# Design review: a minibinder against an AAA domain-containing protein

The binder covered a mostly helical surface of its target, an AAA domain-containing protein, where exposed hydrophobic side chains lay between an acidic edge and a cluster of basic residues. All structures and effects here were computed, with each verdict coming from a prediction and none from an experiment.

Target sequence: MTTERRSRSSVKIRSLRSTLAEVLQQVQAGERVVIEKYDAPVAAIIPMKDYLALSRLDAQLKYRKTKETHMAHRIVVTNISGGEGKTTVTRELAFALVELGYRVALMDTDPQASLTKNLGFHDAERLADRASLPGFNQEHTVLGVFTAENGEAQLGTPLQAMGVDIWVSNDHLYQADNLIAGDLSRLGNLREALDKVADQYDFILIDTKPGVTPLLNAAVAAADHLLVPVSGDKGTENLDKIVRLIKSARGYSPSIAPLMFVPNRVRSHTNVSKDLLNTIDEYKDFAPTSGTIRDSVIMMEAPNHRKPVVQYRPSSDVAQDIRTVTQDLLRTLGVTSNPLEEVAQ

Starting binder, 89 residues: MDDEDTVLGFPIEELRKYLTDEQIERLREKAKEYGLIVDEDDDDEEVIKYIFISGGQVILLALVREGEISSESANALNSQVYQKYNSLN

Predicted complex (target, then binder):
């Protein structure tokens, strides 16, 4: 019997006192134990992590009831060069926002599918088998958005990863570039589709492919804000390209705004890190700079344990770095309270 | 008219396959307005690719919306821009 199996166990209420120690051991191991009375379920004993997750959900529902309007913040995470940690920053910010009680969706727009794989879809053969099924790419990826005619673009059903919705990716998404290149009206399809789901989330974070493509332009056109991870001296070589990207994007999204630079993989006390921060500061009129995310092996280890860093090592310095950047993001957006604060006693 | 000039990285004679000379001038004006000009120091293939793929889509769509060029011409030209800069580095 595996300790990771998520099964419903039950115990008769008349037997509960005599088996309580065993039941608590089961619950501490992650089981949810149903208490039955006369063969009918009446209560359950659940792990504290599940209780806390339910409390966050309840706070989230109460938060929505107290707001007059609710539209998701759409944030595209990009840097034109590779290796800046875009996918890692996207993932960790999403789960830090979930920790605060927000509803978050993820969107993978990179045909290499780094975000998809990073969230536990490592079994490329299983995902590839599903991708060959009729309708998979139309239903679960953004590709179906770009095959639609003008006015008909909509997103299908996302998959679920660790408590967040995600529109996944695979190598079929390369077709989106060709579809957009052949018909410029498709450039706006992702925005149209996101408009139809924007009231279901507080944040939609869009991960992107390195380099400049029609699909990147469509993602930027669909977003409200641009978030730019930057690492090492090589990451700063493309900041002028990011400025040009936003200027060109104003033709599709007049309100698109740079949100902030996120210094990532920072090693304090090095000349490389000092040069990185000085170079980003030269662009301060373009966007503010968040707190730094330090270079840490914990960032590499967390995906192997199928947990975000804030859950994998919640007390670590890098988890606190991620939380600080998340607070900087919220402050820059003008978000002054979160679901958990509003329902606190 | 200066045939040595380029717009979207194409010589004027290449653009004439899709656009009239008047439309080419509108395209040049829009590119200047949006700051989508390759600087003489821009010999980085990724910078050039960025300018022409991203900027080209924006200004072609803008001209279609303004009625200056047809959607058919814009789509044909945009496909050539993408093919040129994405397939050949």
């Amino acid at each position: 019997m595996t300790t990771e199996r998520r099964s419903r166990s039950s115990v008769k209420i008349r037997s509960l006192r005599s088996t309580l120690a065993e039941v608590l051991q089961q619950v501490q191991a992650g089981e949810r134990v149903v208490i039955e009375k006369y063969d009918a379920p009446v209560a359950a004993i659940i792990p504290m992590k599940d209780y806390l997750a339910l409390s966050r959900l309840d706070a989230q529902l109460k938060y929505r009831k107290t707001k007059e309007t609710h539209m998701a913040h759409r944030i595209v995470v990009t840097n034109i060069s590779g290796g800046e940690g875009k996918t890692t920053v996207t993932r960790e910010l999403a789960f830090a926002l979930v920790e605060l009680g927000y509803r978050v969706a993820l969107m993978d727009t990179d045909p290499q599918a780094s975000l998809t794989k990073n969230l536990g879809f490592h079994d490329a053969e299983r995902l590839a088998d599903r991708a060959s099924l009729p309708g998979f790419n139309q239903e679960h990826t953004v590709l179906g958005v770009f095959t639609a005619e003008n006015g008909e673009a909509q997103l299908g059903t996302p998959l679920q990863a660790m408590g967040v919705d995600i529109w996944v990716s695979n190598d079929h998404l390369y077709q989106a570039d060709n579809l957009i290149a052949g018909d410029l009206s498709r450039l706006g399809n992702l925005r149209e589709a996101l408009d139809k789901v924007a009231d279901q989330y507080d944040f939609i974070l869009i991960d992107t492919k390195p380099g400049v493509t029609p699909l990147l332009n469509a993602a930027v056109a669909a977003a409200d804000h641009l978030l730019v991870p930057v690492s090492g001296d090589k990451g700063t070589e493309n900041l002028d390209k990011i400025v040009r990207l936003i200027k060109s994007a104003r033709g599709y999204s007049p309100s698109i705004a740079p949100l902030m630079f996120v210094p990532n993989r920072v090693r304090s006390h090095t000349n490389v890190s000092k040069d990185l921060l000085n170079t980003i500061d030269e662009y301060k009129d373009f966007a503010p700079t968040s707190g730094t995310i330090r270079d840490s092996v914990i960032m590499m280890e967390a995906p192997n344990h199928r947990k975000p860093v804030v859950q994998y090592r919640p007390s670590s310095d890098v988890a606190q770095d991620i939380r600080t950047v998340t607070q900087d993001l919220l402050r820059t957006l003008g978000v002054t309270s979160n679901p958990l604060e509003e329902v606190a006693q | 008219m200066d045939d040595e000039d380029t717009v979207l990285g194409f010589p004027i004679e290449e653009l004439r396959k899709y656009l009239t000379d008047e439309q080419i001038e509108r395209l040049r004006e829009k590119a200047k307005e949006y700051g989508l000009i390759v600087d003489e120091d821009d010999d980085d293939e990724e910078v050039i690719k960025y300018i022409f793929i991203s900027g080209g889509q924006v200004i072609l769509l803008a001209l279609v919306r303004e009625g200056e060029i047809s959607s058919e011409s814009a789509n044909a030209l945009n496909s050539q821009v993408y093919q040129k800069y994405n397939s050949l580095n």

The starting binder's helix 3 faced target V212, K241 and R244, helix 4 lay across L184, N217 and Y252, and helix 5 ran along D177 to L184. Swap positions always refer to the binder. Each variant was made from the current lead, the best design up to that point.

## 1. Positions 34, 44 and 50

Y to D at position 34, D to I at 44 and Y to W at 50 appeared to impair predicted binding. Binder Y34 had rested on target G251, D44 had formed a salt bridge with K241, and Y50 had packed against I80, V212, R244 and L245. Isoleucine cannot form a salt bridge, but without a reliable pose the cause remained uncertain.

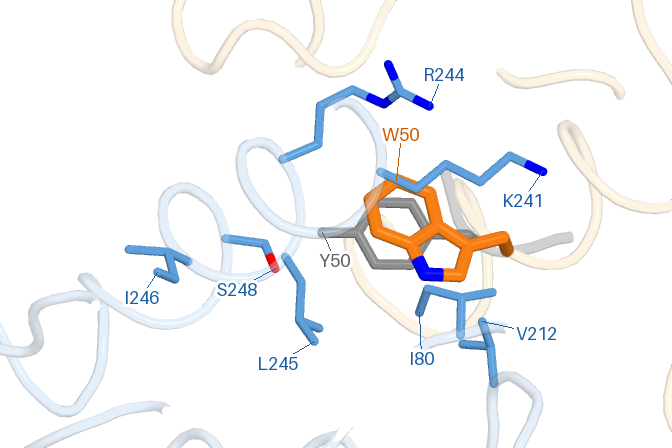
Y to W at position 50, with the old side chain gray, the new one orange and target residues, including I80, V212, R244 and L245, blue. Throughout, dashed lines are the polar contacts of just the one model drawn; the text goes by what most predictions agree on, which may be fewer bonds.

## 2. Positions 38, 48 and 51

Within the binder, V to E at position 38 and I to V at both 48 and 51 decreased predicted affinity. Only I51 had even grazed the target, at R244, so lost contacts explained little. The swaps may have loosened the binder's own packing, though the model could not place this variant with confidence.

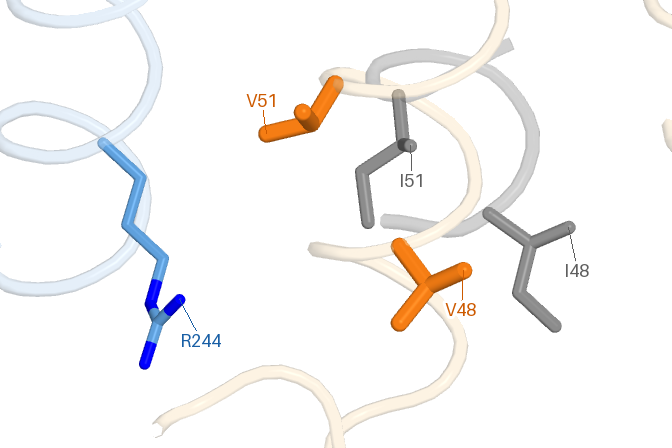
I to V at positions 48 and 51, with target R244.

## 3. Positions 34, 47 and 58

Following Y to P at position 34, V to I at 47 and V to R at 58, the modelled complex was less stable. Binder V47 had only brushed the target, while V58 had packed against target S248 and Y252. Proline could have disrupted helix 2, and arginine may have been costly to bury, but no trustworthy pose emerged to check either idea.

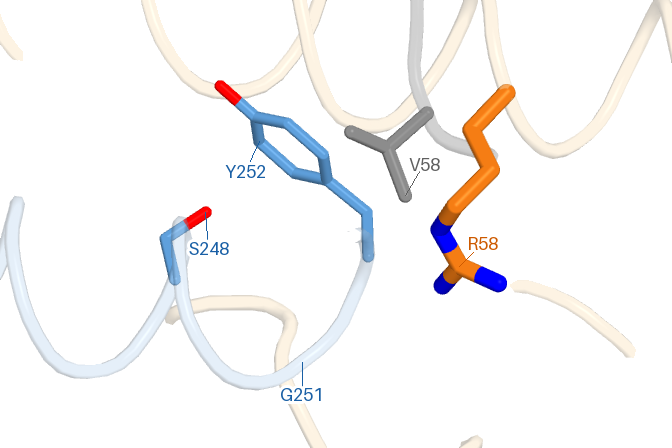
V to R at position 58, with target S248, G251 and Y252.

## 4. Positions 53, 57 and 75

After I to L at position 53, Q to L at 57 and N to R at 75, the binder was predicted to hold on more loosely than the current lead. Binder I53 had packed on target V212 and T213, Q57 had hydrogen-bonded to N217, and N75 to the L184 backbone. Leucine could not replace the glutamine's bond, although the new pose was too uncertain to assign blame.

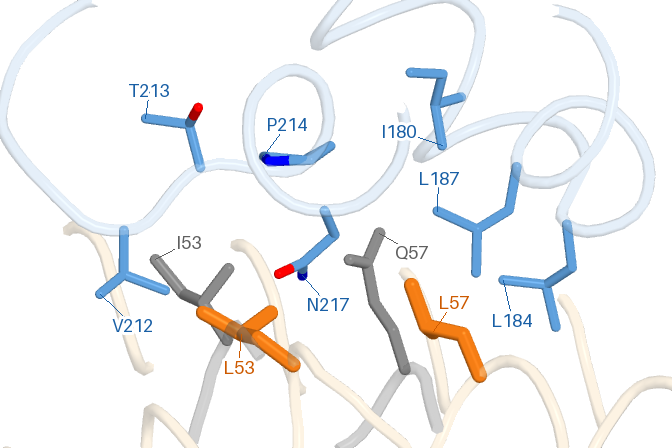
Q to L at position 57 and I to L at 53, with target L184, V212, T213 and N217.

## 5. Positions 53, 58 and 62

Swapped into the current lead, I to E at position 53, V to F at 58 and A to M at 62 greatly boosted predicted binding. Where valine had reached target S248 and Y252, binder F58 also met L187, N217, A221 and A249, apparently filling a largely hydrophobic pocket. M62 added packing on Y252, and E53 lay against K241 instead of V212 and T213.

The pose shifted, bringing binder G35 and L36 onto target K247 and taking Y50 off I80 and V212. No swap could be credited alone, and all three were carried forward.

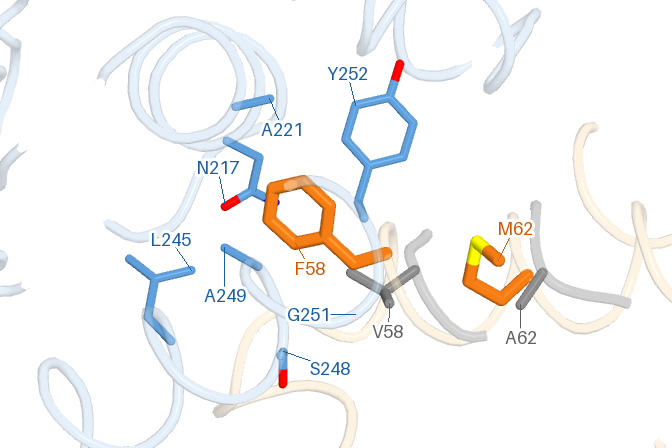
V to F at position 58 and A to M at 62, with target N217, A221, S248, A249 and Y252.

## 6. Positions 34, 53 and 57

The predicted effect of Y to N at position 34, E to Y at 53 and Q to Y at 57 was much weaker binding. Binder N34 gave up the packing on target S248 and G251, and Y53 left K241 for V212. Y57 reached L187 but lost the hydrogen bond to N217, while G35 and L36 let go of K247. The new aromatic contacts apparently did not repay these losses.

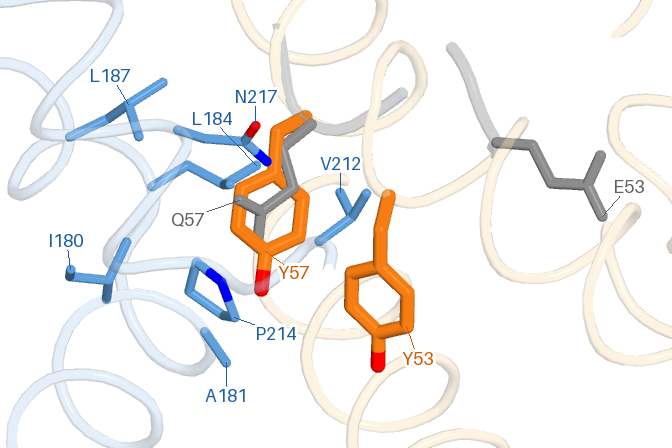
Q to Y at position 57 and E to Y at 53, with target L184, L187, V212 and N217.

## 7. Positions 8, 82 and 85

L to Y at position 8, Y to R at 82 and Y to M at 85 appeared to weaken binding in the model. Binder R82 gained a salt bridge with target D177 but sat near the positive K209, which may have offset it. M85 lost the tyrosine's packing on T213, and Y8 made no lasting contact.

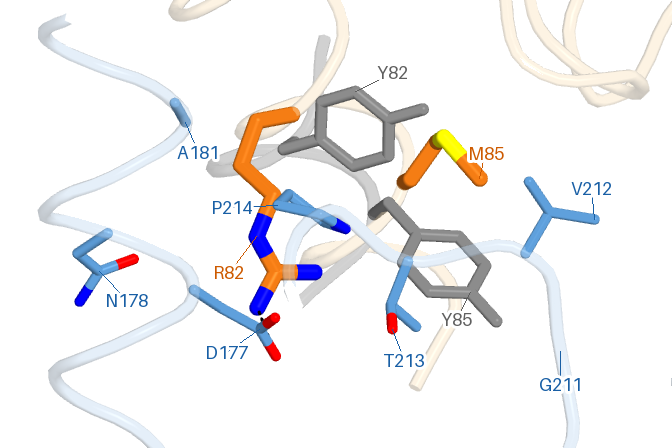
Y to R at position 82 and Y to M at 85, with target D177, A181, T213 and P214.

## 8. Positions 54 and 78

S to T at position 54 and N to S at 78 increased the binder's predicted affinity. Binder S54 had hydrogen-bonded to target R244 and S248, whereas T54 bonded to the K241 backbone and packed against K241, R244 and L245. Threonine's extra methyl plausibly improved the fit while preserving a hydroxyl. S78 kept the bond to the A181 backbone and added packing on L184. Both swaps entered the current lead, their separate contributions unresolved.

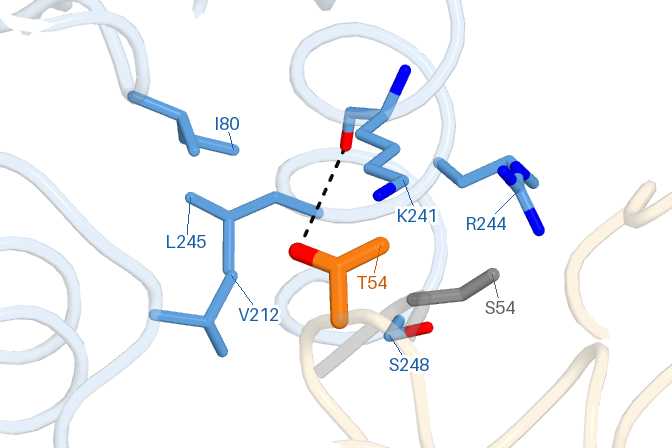
S to T at position 54, with target K241, R244, L245 and S248.

## 9. Positions 47 and 82

Following V to E at position 47 and Y to H at 82, the complex was predicted to be less stable. Binder E47 formed salt bridges with target K241 and R244 where valine had made no regular contact, and H82 added a hydrogen bond to N178. However, G35 and L36 lost K247. Exposed polar contacts compete with water and may have been worth less than those they displaced.

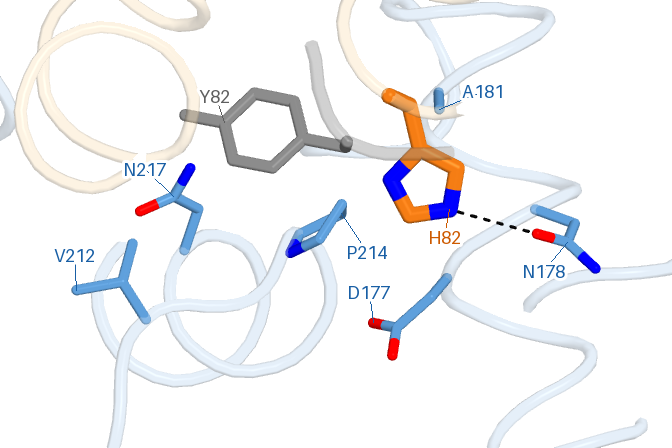
Y to H at position 82, with target D177, N178, A181 and P214.

## 10. Positions 39, 79 and 80

After D to S at position 39, S to L at 79 and Q to E at 80, the modelled grip was looser than the current lead's. Binder positions 39 and 80 stayed clear of the target. L79 packed on target A181 and G182 but lacked the hydroxyl that had bonded to the A181 backbone, possibly a poor trade. The binder's contacts with K247 also disappeared.

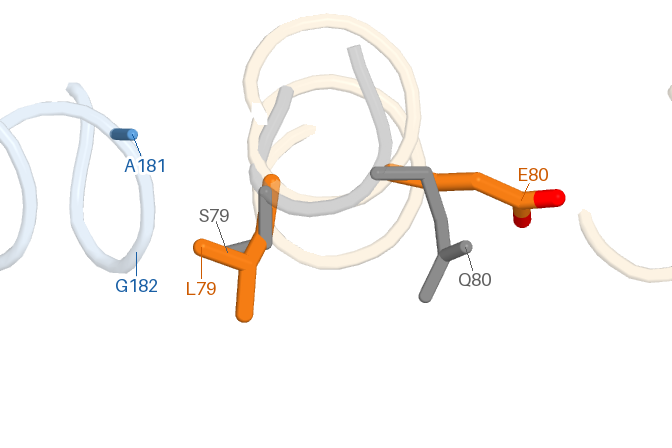
S to L at position 79 and Q to E at 80, with target A181 and G182.

## 11. Positions 54 and 59

Swapped into the current lead, T to W at position 54 and I to N at 59 sharply impaired predicted binding. Binder W54 reached target I80 and V212 but lost L245 and the bond to the K241 backbone, suggesting it was too bulky for the threonine's niche. N59 replaced packing on S248 with a hydrogen bond and could also have contributed.

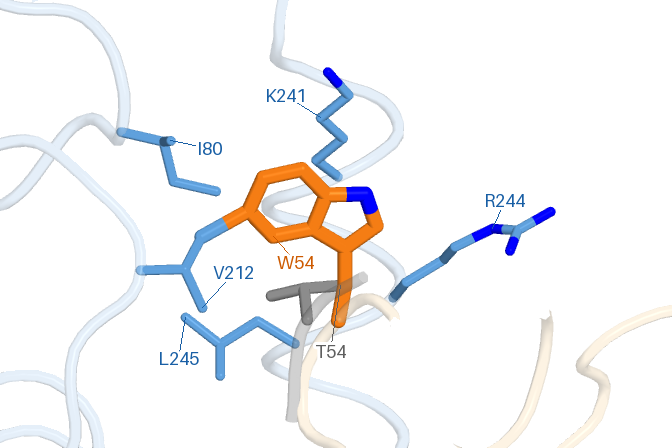
T to W at position 54, with target I80, V212, K241, R244 and L245.

## 12. Positions 3, 7 and 79

The computed effect of D to N at position 3, V to L at 7 and S to L at 79 was weaker binding. Binder positions 3 and 7 made no sustained target contact, and L79 again gave up the side-chain bond to target A181. That repetition suggested a role for the serine, though binder E53 also lost a salt bridge with target R244.

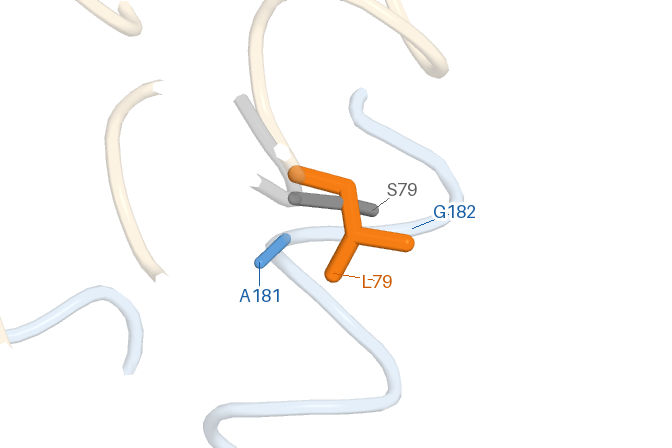
S to L at position 79, with target A181 and G182.

## 13. Positions 11, 57 and 82

P to Q at position 11, Q to L at 57 and Y to H at 82 appeared to reduce predicted binding. Binder L57 extended its packing to target L187 but could not hydrogen-bond to N217, perhaps leaving that polar group unsatisfied. H82 kept A181 and P214 and added D177, position 11 stayed off the interface, and T54 lost K241.

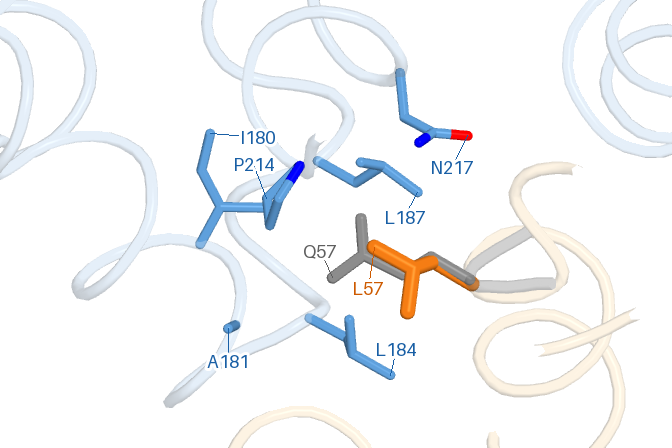
Q to L at position 57, with target L184, L187, P214 and N217.

## 14. Positions 34, 53 and 57

Y to Q at position 34, E to D at 53 and Q to E at 57 lowered the binder's computed affinity. Binder Q34 exchanged packing on target G251 for a bond to its backbone. D53, probably too short, lost the salt bridge with R244. E57 kept the N217 bond but lost P214, and its charge may have sat poorly beside L184.

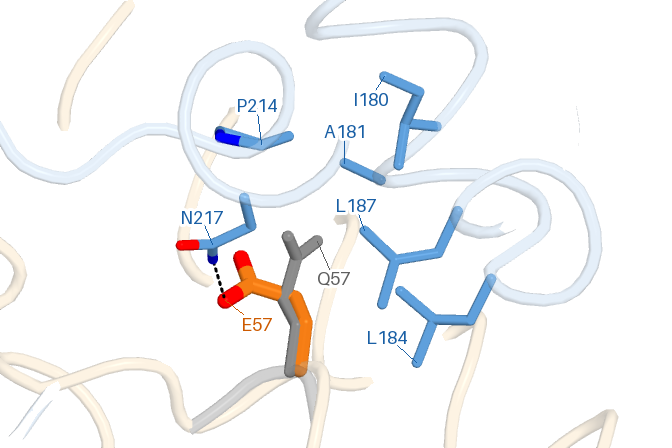
Q to E at position 57, with target L184, P214 and N217.

## 15. Positions 8, 55 and 75

Following L to I at position 8, G to N at 55 and N to D at 75, the modelled complex was less stable. Binder I8 lost target V212, while N55, like the glycine, only skimmed the surface. D75 retained the asparagine's contacts but placed a negative charge near target D183, a plausible source of repulsion.

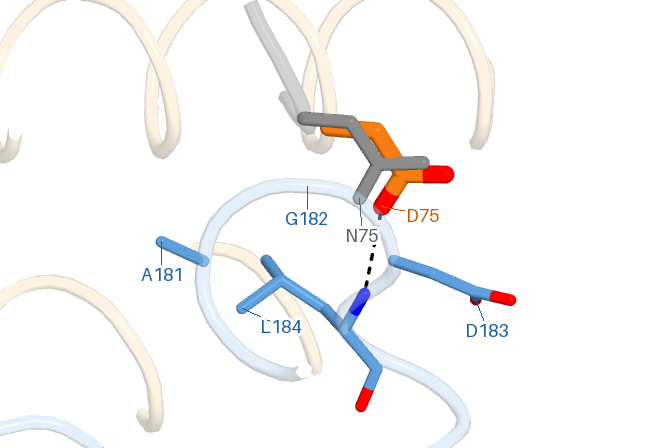
N to D at position 75, with target G182, D183 and L184.

## 16. Positions 54, 58 and 85

After T to D at position 54, F to M at 58 and Y to M at 85, the binder was predicted to hold on far more loosely than the current lead. Binder M58 retained only target N217 and A249, probably underfilling the pocket. D54 gained a salt bridge with R244 but lost K241 and L245, and binder E53 lost its own bridge to R244. M85 packed on target T213, which tyrosine had only grazed.

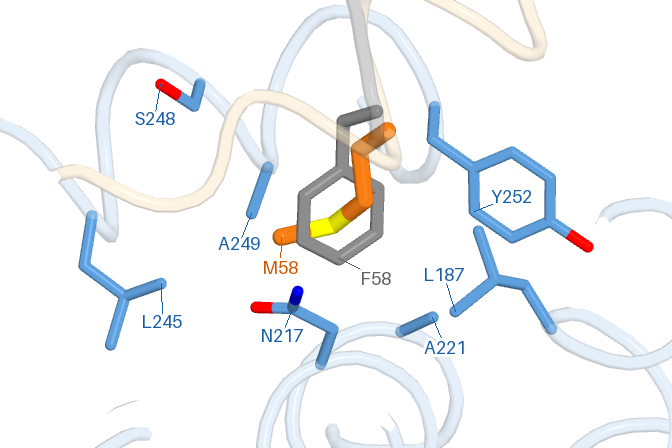
F to M at position 58, with target L187, N217, A221, S248, A249 and Y252.

## What this target wanted

Variant 8 was the best design overall, with a confidently modelled interface and far stronger predicted binding than the start. It carried the swaps to E53, T54, F58, M62 and S78.

Final binder: MDDEDTVLGFPIEELRKYLTDEQIERLREKAKEYGLIVDEDDDDEEVIKYIFETGGQFILLMLVREGEISSESANALSSQVYQKYNSLN

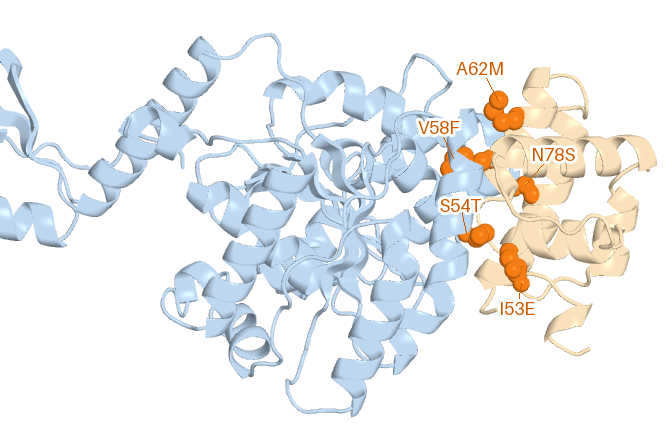
The final complex, with the target pale blue, the binder pale orange and side chains that differ from the start as orange spheres.

Because swaps always came in groups, preferences at single positions remained inferences. The predictions favored a hydrophobic center on binder helix 4, with an aromatic F58 among target L187, A221, A249 and Y252, flanked by L61 and M62. Beside it they favored a neutral, polar Q57 that both packed on target P214 and bonded to N217.

Toward target K241 and R244, they favored the reach of binder E53 and the compact hydroxyl-bearing T54, with G35 and L36 against target K247. On helix 5, small polar N75, S78 and S79 bonded to the target backbone at A181 and L184, while aromatic Y82 covered A181 and P214.

The predictions disfavored variants with bulk or charge at binder position 54, a non-aromatic residue at 58, an acid facing target D183, or packing gained at the cost of the hydrogen bonds from binder 57 and 79. Added salt bridges did not compensate when contacts elsewhere were lost.